How does a small helical protein hold on to a surface where oily side chains lie beside charged ones and exposed backbone? It has to cover the nonpolar parts while giving a partner to any polar group it takes away from water. That is the problem at this site on a bacterial response regulator, and the binder is a 64-residue minibinder. All structures and outcomes here are computed predictions, not measurements, and real binding may differ.

Target sequence: MVVLVINEDFLLRKLVCTFFEMNGYKVVEARSYAEGYMRANAYKPQALVIDNILDSVSCLATCKKIQSLPNMETAEFVIFTNYENELLDTSSIKLKGTLTKPYILSKLREYFPPLNREYPPDTSYYIH

Starting binder: NKIEELFKELKKFIQFVIKAVLEDVESTGDEKEKKKIIELGIMLVILGTFLALKEYNKIIKEEQ

This is the structural model for those sequences.
Amino acid sequence: MVVLVINEDFLLRKLVCTFFEMNGYKVVEARSYAEGYMRANAYKPQALVIDNILDSVSCLATCKKIQSLPNMETAEFVIFTNYENELLDTSSIKLKGTLTKPYILSKLREYFPPLNREYPPDTSYYIH
Amino acid sequence: NKIEELFKELKKFIQFVIKAVLEDVESTGDEKEKKKIIELGIMLVILGTFLALKEYNKIIKEEQ
Repeated sequence: MVVLVINEDFLLRKLVCTFFEMNGYKVVEARSYAEGYMRANAYKPQALVIDNILDSVSCLATCKKIQSLPNMETAEFVIFTNYENELLDTSSIKLKGTLTKPYILSKLREYFPPLNREYPPDTSYYIH
Repeated sequence: NKIEELFKELKKFIQFVIKAVLEDVESTGDEKEKKKIIELGIMLVILGTFLALKEYNKIIKEEQ
């Protein structure tokens, strides 16, 4: 499962990407909406974690463009915001949820469960 | 210089993860969820450190 992370903040982006790598997701990074759009077209991610606002520009236009790409109609968006009241109308995109301090780690766990179950069953985890 | 920058960024990452853990745990009332959040933070630090050490070895090899 491929996830695209669009965030300008190096430390937050590194935390989120390290989380995905640890839990069996394939992660692609972007530091701007323009880079994010290009990588969404190239990698066809099933989910995105995207900054609500970069350089005073809302993520919504970029989200709509990404959803319009071939094979991206079912992609889910997780929006990172500092404050819930800064969210614009998200009715036009497939929103999975938001990441807001202080719940970054707990919300990541909630939205993105470990994918280790997708490997062939390890017989050791069945009854021995 | 590259090595100094690498370890400076690792320290910042560890501090950032610890802060994120503490803030989430402080806002959580369930002791089982607190433990899971702490364990996640520990694993993030371990993996982040491992990745930094791999980059260190790569830099040393390239400088030779």

At the start, F13, F16 and V17 on the binder's first helix gather around target L15, while L40, M43, L44 and L47 on its second helix cover target T18, F19 and M22. Binder D24 hydrogen-bonds to the target stretch from P102 to S106, and binder E33 forms a salt bridge with target R109. Each trial is made from the running best and compared with it.

What happens when M43Y/L44F puts two aromatic rings on the second helix?

Result: The pair is expected to hurt greatly. Binder M43 rests on target M22, and L44 fits among target L15, T18, F19 and M22, but the variant cannot be placed reliably on the target. The rings may be too bulky here, though neither can be blamed alone.

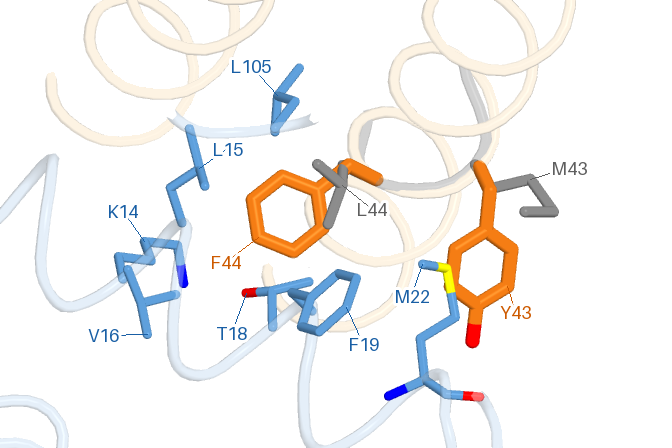
M43Y/L44F laid onto the earlier pose near target L15, T18, F19 and M22, with old side chains gray, new ones orange and target residues blue. Here and below, any dashes link polar atoms that lie close in one sampled model; the text counts only contacts that most of the models share.

Does it matter if S27A removes a hydroxyl from the first helix?

Result: The variant is superior by the score, and S27A is carried forward. Alanine lies against target P102 and Y103, just as serine does. With the partners unchanged, the likely explanation is that a methyl group suits these rings, and that alanine favors a helix more than serine does.

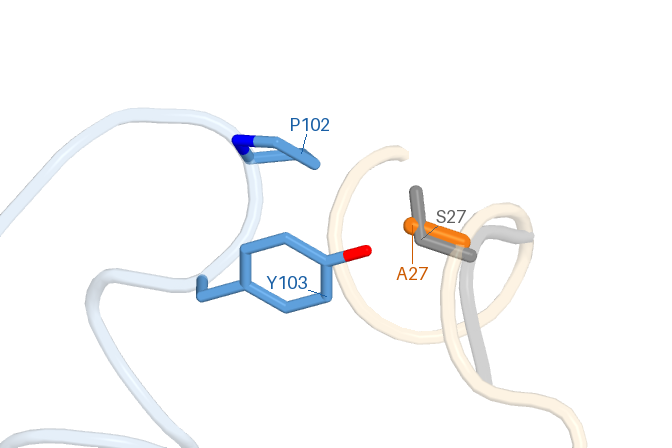
S27A beside target P102 and Y103.

What about alanine on the second helix, with I37A?

Result: This is far inferior by the score. Binder I37 contacts target L105 and S106, and with alanine there the prediction settles on no trustworthy arrangement. The branched side chain probably supplies packing that a methyl group cannot.

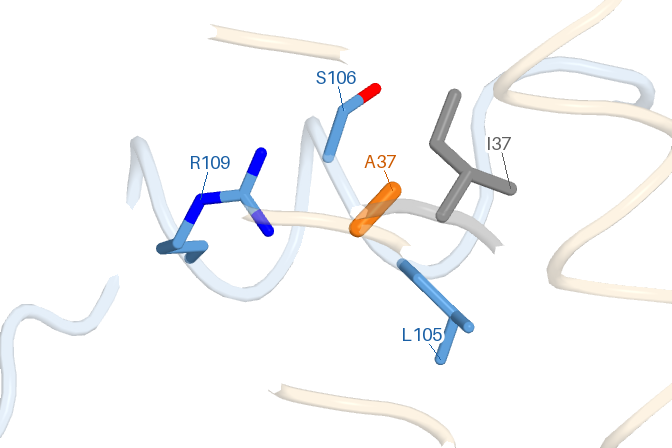
I37A beside target L105, S106 and R109.

How does D24E/L47Y fare, lengthening an acid and adding a ring?

Result: The pair is expected to help, and it joins S27A in the running best. Binder D24 hydrogen-bonds to the backbone of target P102, L105 and S106, and to the S106 side chain. E24 gives up the P102 bond, keeps the others and adds the backbone of target I104. These residues begin a helix, where free backbone NH groups typically welcome a carboxylate.

Binder Y47 keeps leucine's contacts with target T18 and M22 and also reaches E21. Elsewhere, binder F50 meets target P121, while binder K12 eases away from target L11, and binder A20 and V21 from target L105. Either mutation, or both, could account for the gain.

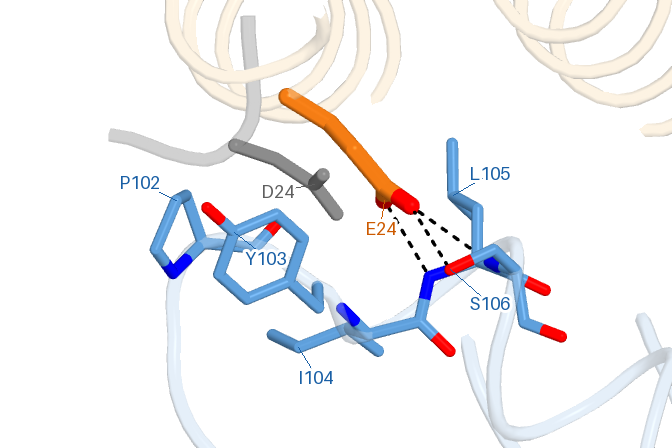
D24E with target P102, Y103, I104, L105 and S106.

What does G48K do by placing a long, charged side chain where there is none?

Result: The score is about level, and the running best stays. Glycine and lysine both only graze target T18, so the added length finds no real partner. Binder L44 loses touch with target L15, and binder F50 with target P121, at no evident net cost.

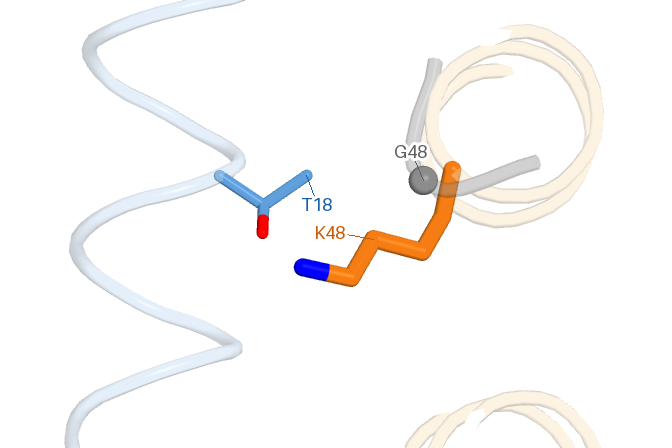
G48K near target T18.

Suppose A20Q/L22K makes the first helix more polar: what follows?

Result: Little change is expected, and the pair is not kept. Binder A20 only skims target L15 and L105, whereas Q20 settles against L15. Binder V17 loses that same leucine, so one contact may simply replace another. Binder position 22 has no lasting target contact with either side chain.

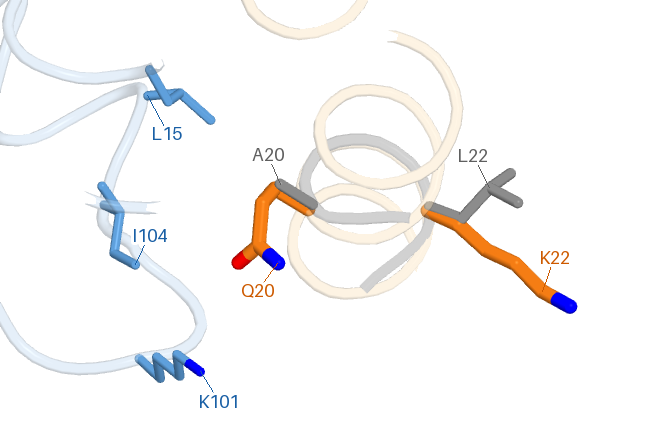
A20Q/L22K with target L15, K101 and I104.

What comes of K36E/Y47L, which reverses a charge and restores a leucine?

Result: By the score, the variant is far inferior. Binder E36 keeps lysine's contact with target R109 and adds a salt bridge to it, while L47 touches target T18, E21 and M22 as tyrosine does. Binder L40 gains target M22, but binder V17 and F50 lose target L15 and P121, respectively. These shifts do not clearly explain so large a drop, and a new salt bridge evidently guarantees nothing.

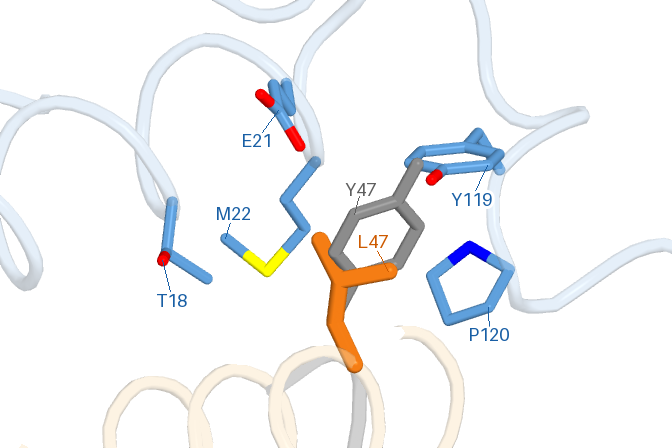
Y47L among target T18, E21, M22, Y119 and P120.

How does the interface respond to the larger side chains of A27Q/L40F?

Result: Together they are expected to hurt. Binder Q27 keeps alanine's partners, target P102 and Y103. Binder F40 retains leucine's contacts with target F19 and L105 and extends to M22 and R109. Touching more residues need not mean fitting better, though the contacts do not reveal which mutation is costly.

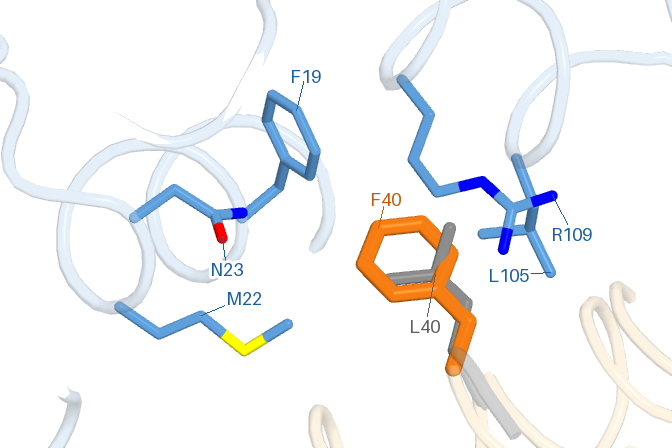
L40F among target F19, M22, L105 and R109.

And if the same positions change by A27L/L40N?

Result: This pair is inferior by the score as well. Binder L27 still meets target P102 and Y103. Binder N40 stays against target F19 but trades packing with L105 for a hydrogen bond to its backbone. Binder I37 picks up target L105, and binder F50 loses target P121. A polar amide may be a poor substitute in this oily spot, although position 27 could also contribute.

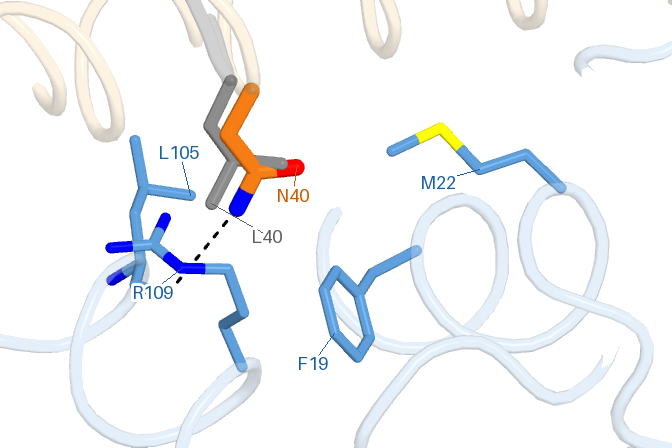
L40N among target F19, M22, L105 and R109.

What if leucine and methionine trade places in L40M/M43L?

Result: The swap scores about the same and is not carried forward. Binder M40 keeps target L105 but exchanges F19 for R109, while binder L43 keeps target M22 and adds E118. Both positions remain nonpolar and similar in size, which may explain the tolerance.

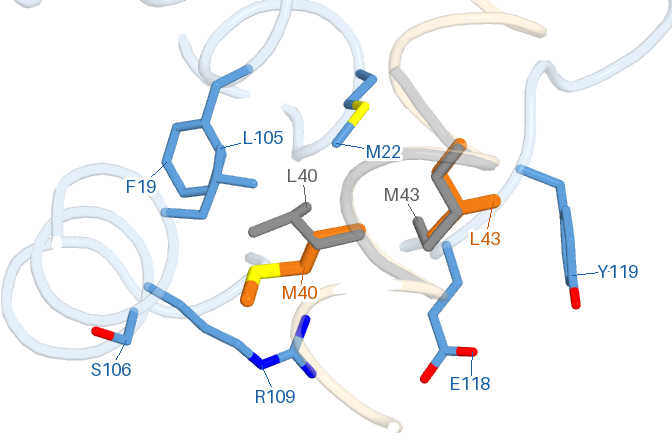
L40M/M43L with target F19, M22, L105, R109 and E118.

How does M43L behave with a different companion, in K36M/M43L?

Result: This combination is expected to hurt severely. In the running best, binder K36 leans on target R109 and binder M43 on target M22; the variant has no dependable placement. Since M43L is tolerated alongside L40M, suspicion falls on K36M, but that mutation is not tested alone.

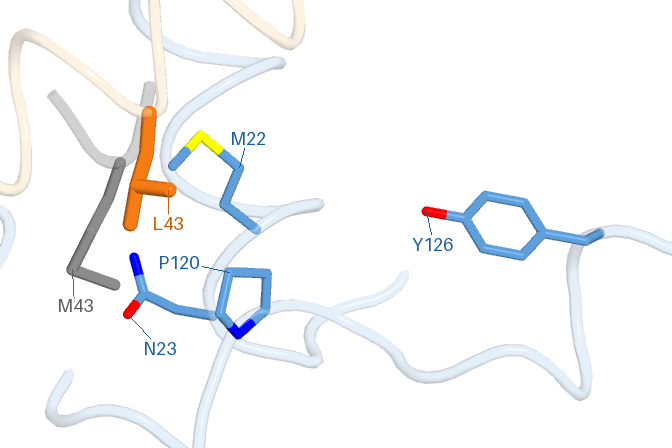
M43L near target M22, N23, P120 and Y126.

What is the effect of more nonpolar bulk on the first helix, through K12I/V17F?

Result: The design comes out far inferior by the score. Binder I12 contacts target L11, which lysine only brushes, and F17 spreads beyond valine's partner, target L15, to K14 and T18. Yet binder F13 and L44 both lose target L15, and binder L40 exchanges target F19 for R109. The new ring plausibly crowds its neighbors out of position.

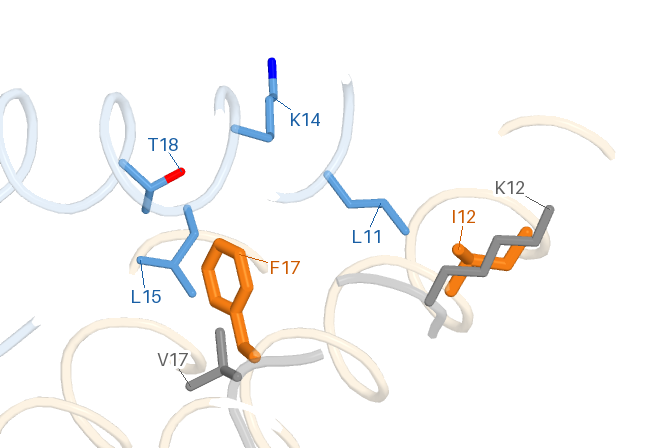
K12I/V17F with target L11, K14, L15 and T18.

Where does E33N/F50Y lead, removing a charge and adding a hydroxyl?

Result: It is expected to be roughly neutral, so the running best stands. Binder N33 loses glutamate's salt bridge to target R109 and finds no steady replacement. The ring at binder position 50 moves from target P121 to Y126. Neither original contact seems essential, unless the two effects cancel.

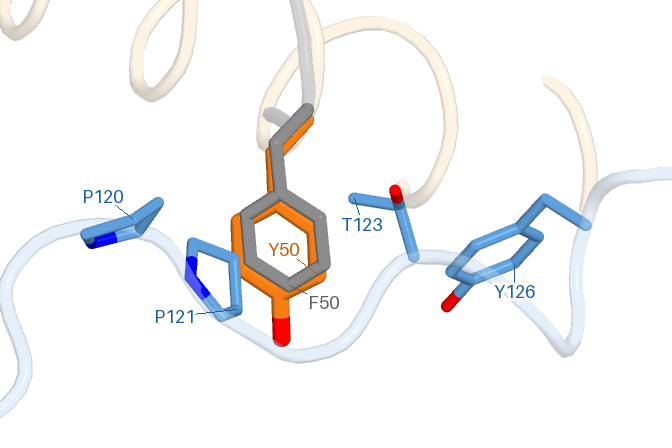
F50Y near target P120, P121, T123 and Y126.

What do two rings on the second helix bring in K36W/L51H?

Result: They are expected to hurt. Binder W36 keeps lysine's contact with target R109 and adds S106. Binder H51 hydrogen-bonds to target E21, which leucine simply rests against, and binder L40 gains target M22. These apparent gains leave the decline unexplained.

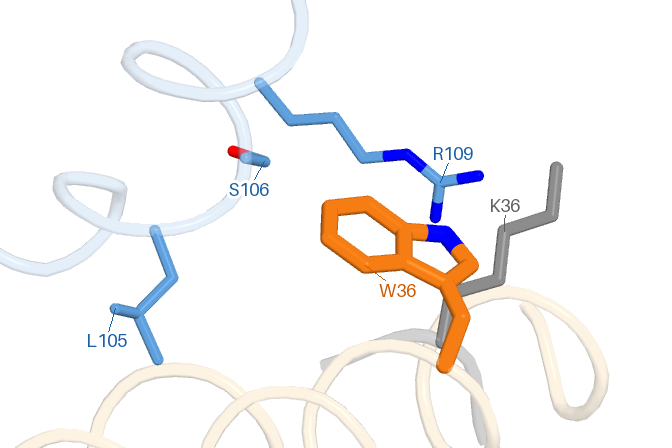
K36W beside target L105, S106 and R109.

Does an added negative charge near the binder's end, N57E, change anything?

Result: The score is essentially unchanged, and the mutation is not kept. Neither asparagine nor glutamate holds a steady contact with the target, so this position probably lies outside the working interface.

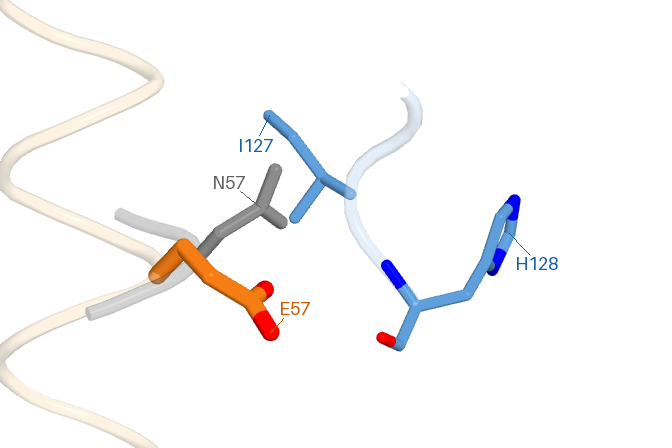
N57E with target I127 and H128.

How does K12M do, exchanging a charged chain for a flexible nonpolar one?

Result: It is expected neither to help nor to hurt, and lysine stays. Methionine turns a glancing touch on target L11 into proper packing, but that contact appears to count for little.

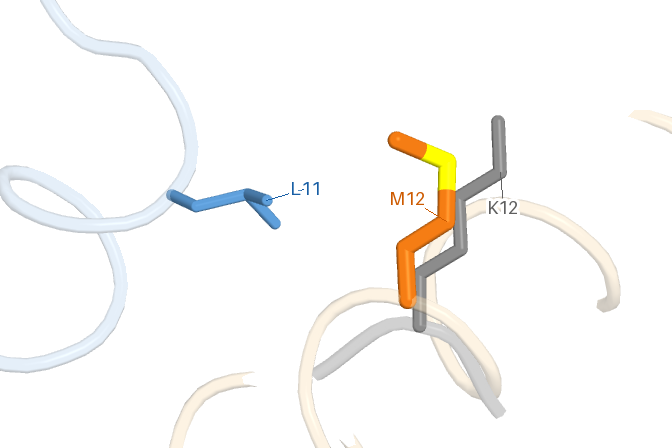
K12M beside target L11.

What happens when E24L puts a nonpolar side chain in place of an acid?

Result: The mutation is expected to hurt greatly. Binder E24 lies against target P102, Y103 and L105 and hydrogen-bonds to the backbone of I104, L105 and S106. With leucine, no reliable complex emerges. Its side chain could pack here but cannot accept hydrogen bonds, which suggests that those bonds anchor the binder.

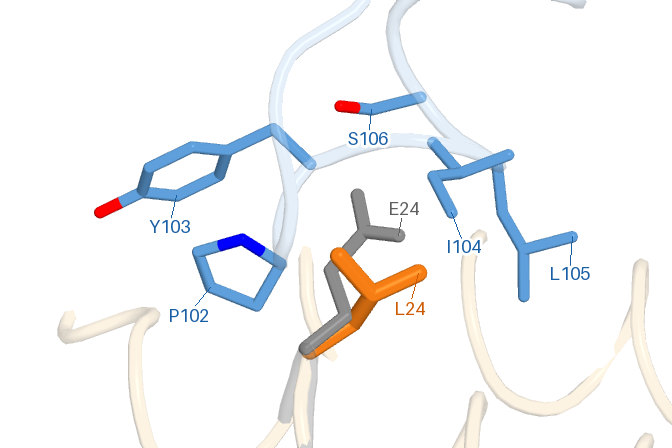
E24L laid onto the earlier pose, with target P102 through S106.

What if F13Y/Y47V adds a tyrosine to one helix and takes one from the other?

Result: The variant is about even by the score and is not adopted. Binder Y13 keeps phenylalanine's contacts with target K14, L15 and T18. Binder V47 holds target T18 and M22 while exchanging E21 for Y119, and binder F50 loses target P121. Tyrosine at position 47 thus seems dispensable, at least alongside F13Y.

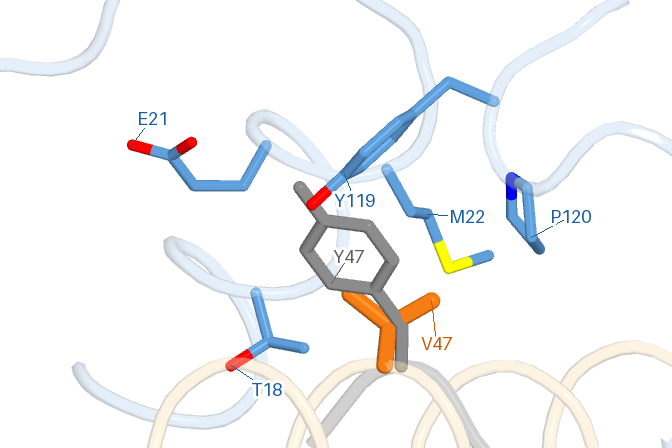
Y47V among target T18, E21, M22 and Y119.

What follows from E24K/M43E, which reverses one charge and introduces another?

Result: The pair is far inferior by the score. Binder E24's hydrogen bonds and M43's contact with target M22 give way to a complex too uncertain to interpret. Lysine's side chain cannot accept bonds from backbone NH groups, and glutamate is an unlikely partner for methionine. The first explanation agrees with E24L, but both may contribute.

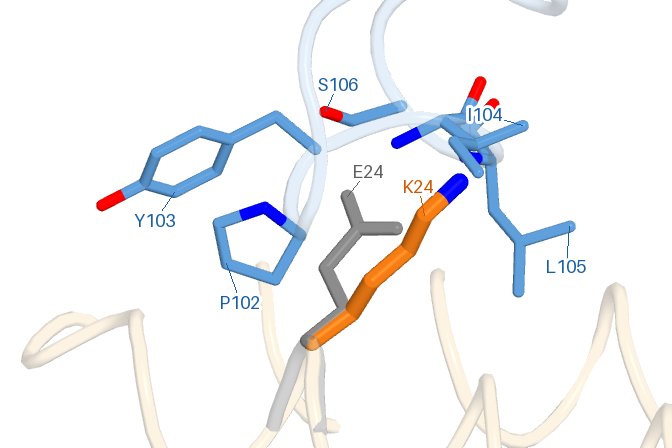
E24K laid onto the earlier pose, with target P102 through S106.

The overall best design carries D24E/S27A/L47Y. It is superior to the start by the score, and its interface is predicted with confidence.

Final binder: NKIEELFKELKKFIQFVIKAVLEEVEATGDEKEKKKIIELGIMLVIYGTFLALKEYNKIIKEEQ

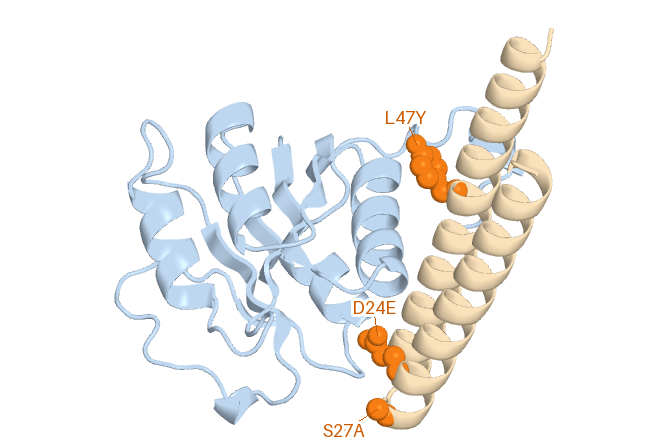
The final complex, with the target pale blue, the binder pale orange and the side chains of D24E/S27A/L47Y as orange spheres.

So what does this target want from a binder? The predictions favor a carboxylate at binder position 24, facing the backbone of target I104, L105 and S106, with a small alanine at 27 against target P102 and Y103. They also favor well-fitted nonpolar cover: binder F13, F16 and V17 around target L15, and medium-sized side chains at binder positions 40, 43 and 44 over target F19, M22 and L105. Tyrosine serves at binder position 47, though it may not be unique in this. Binder I37 is worth keeping, since trimming it is costly in an earlier design, even though it is not a steady contact in the final one.

The predictions argue against leucine or lysine at binder position 24. On the less direct evidence of paired mutations, they also disfavor aromatic rings at 17, 40, 43 and 44, asparagine at 40, and replacing binder K36. Changes tried at binder positions 48 and 57, or at 12 alone, make little difference. Extra contacts are a poor guide by themselves: the favored designs satisfy the target's exposed backbone and cover its oily patch without crowding it.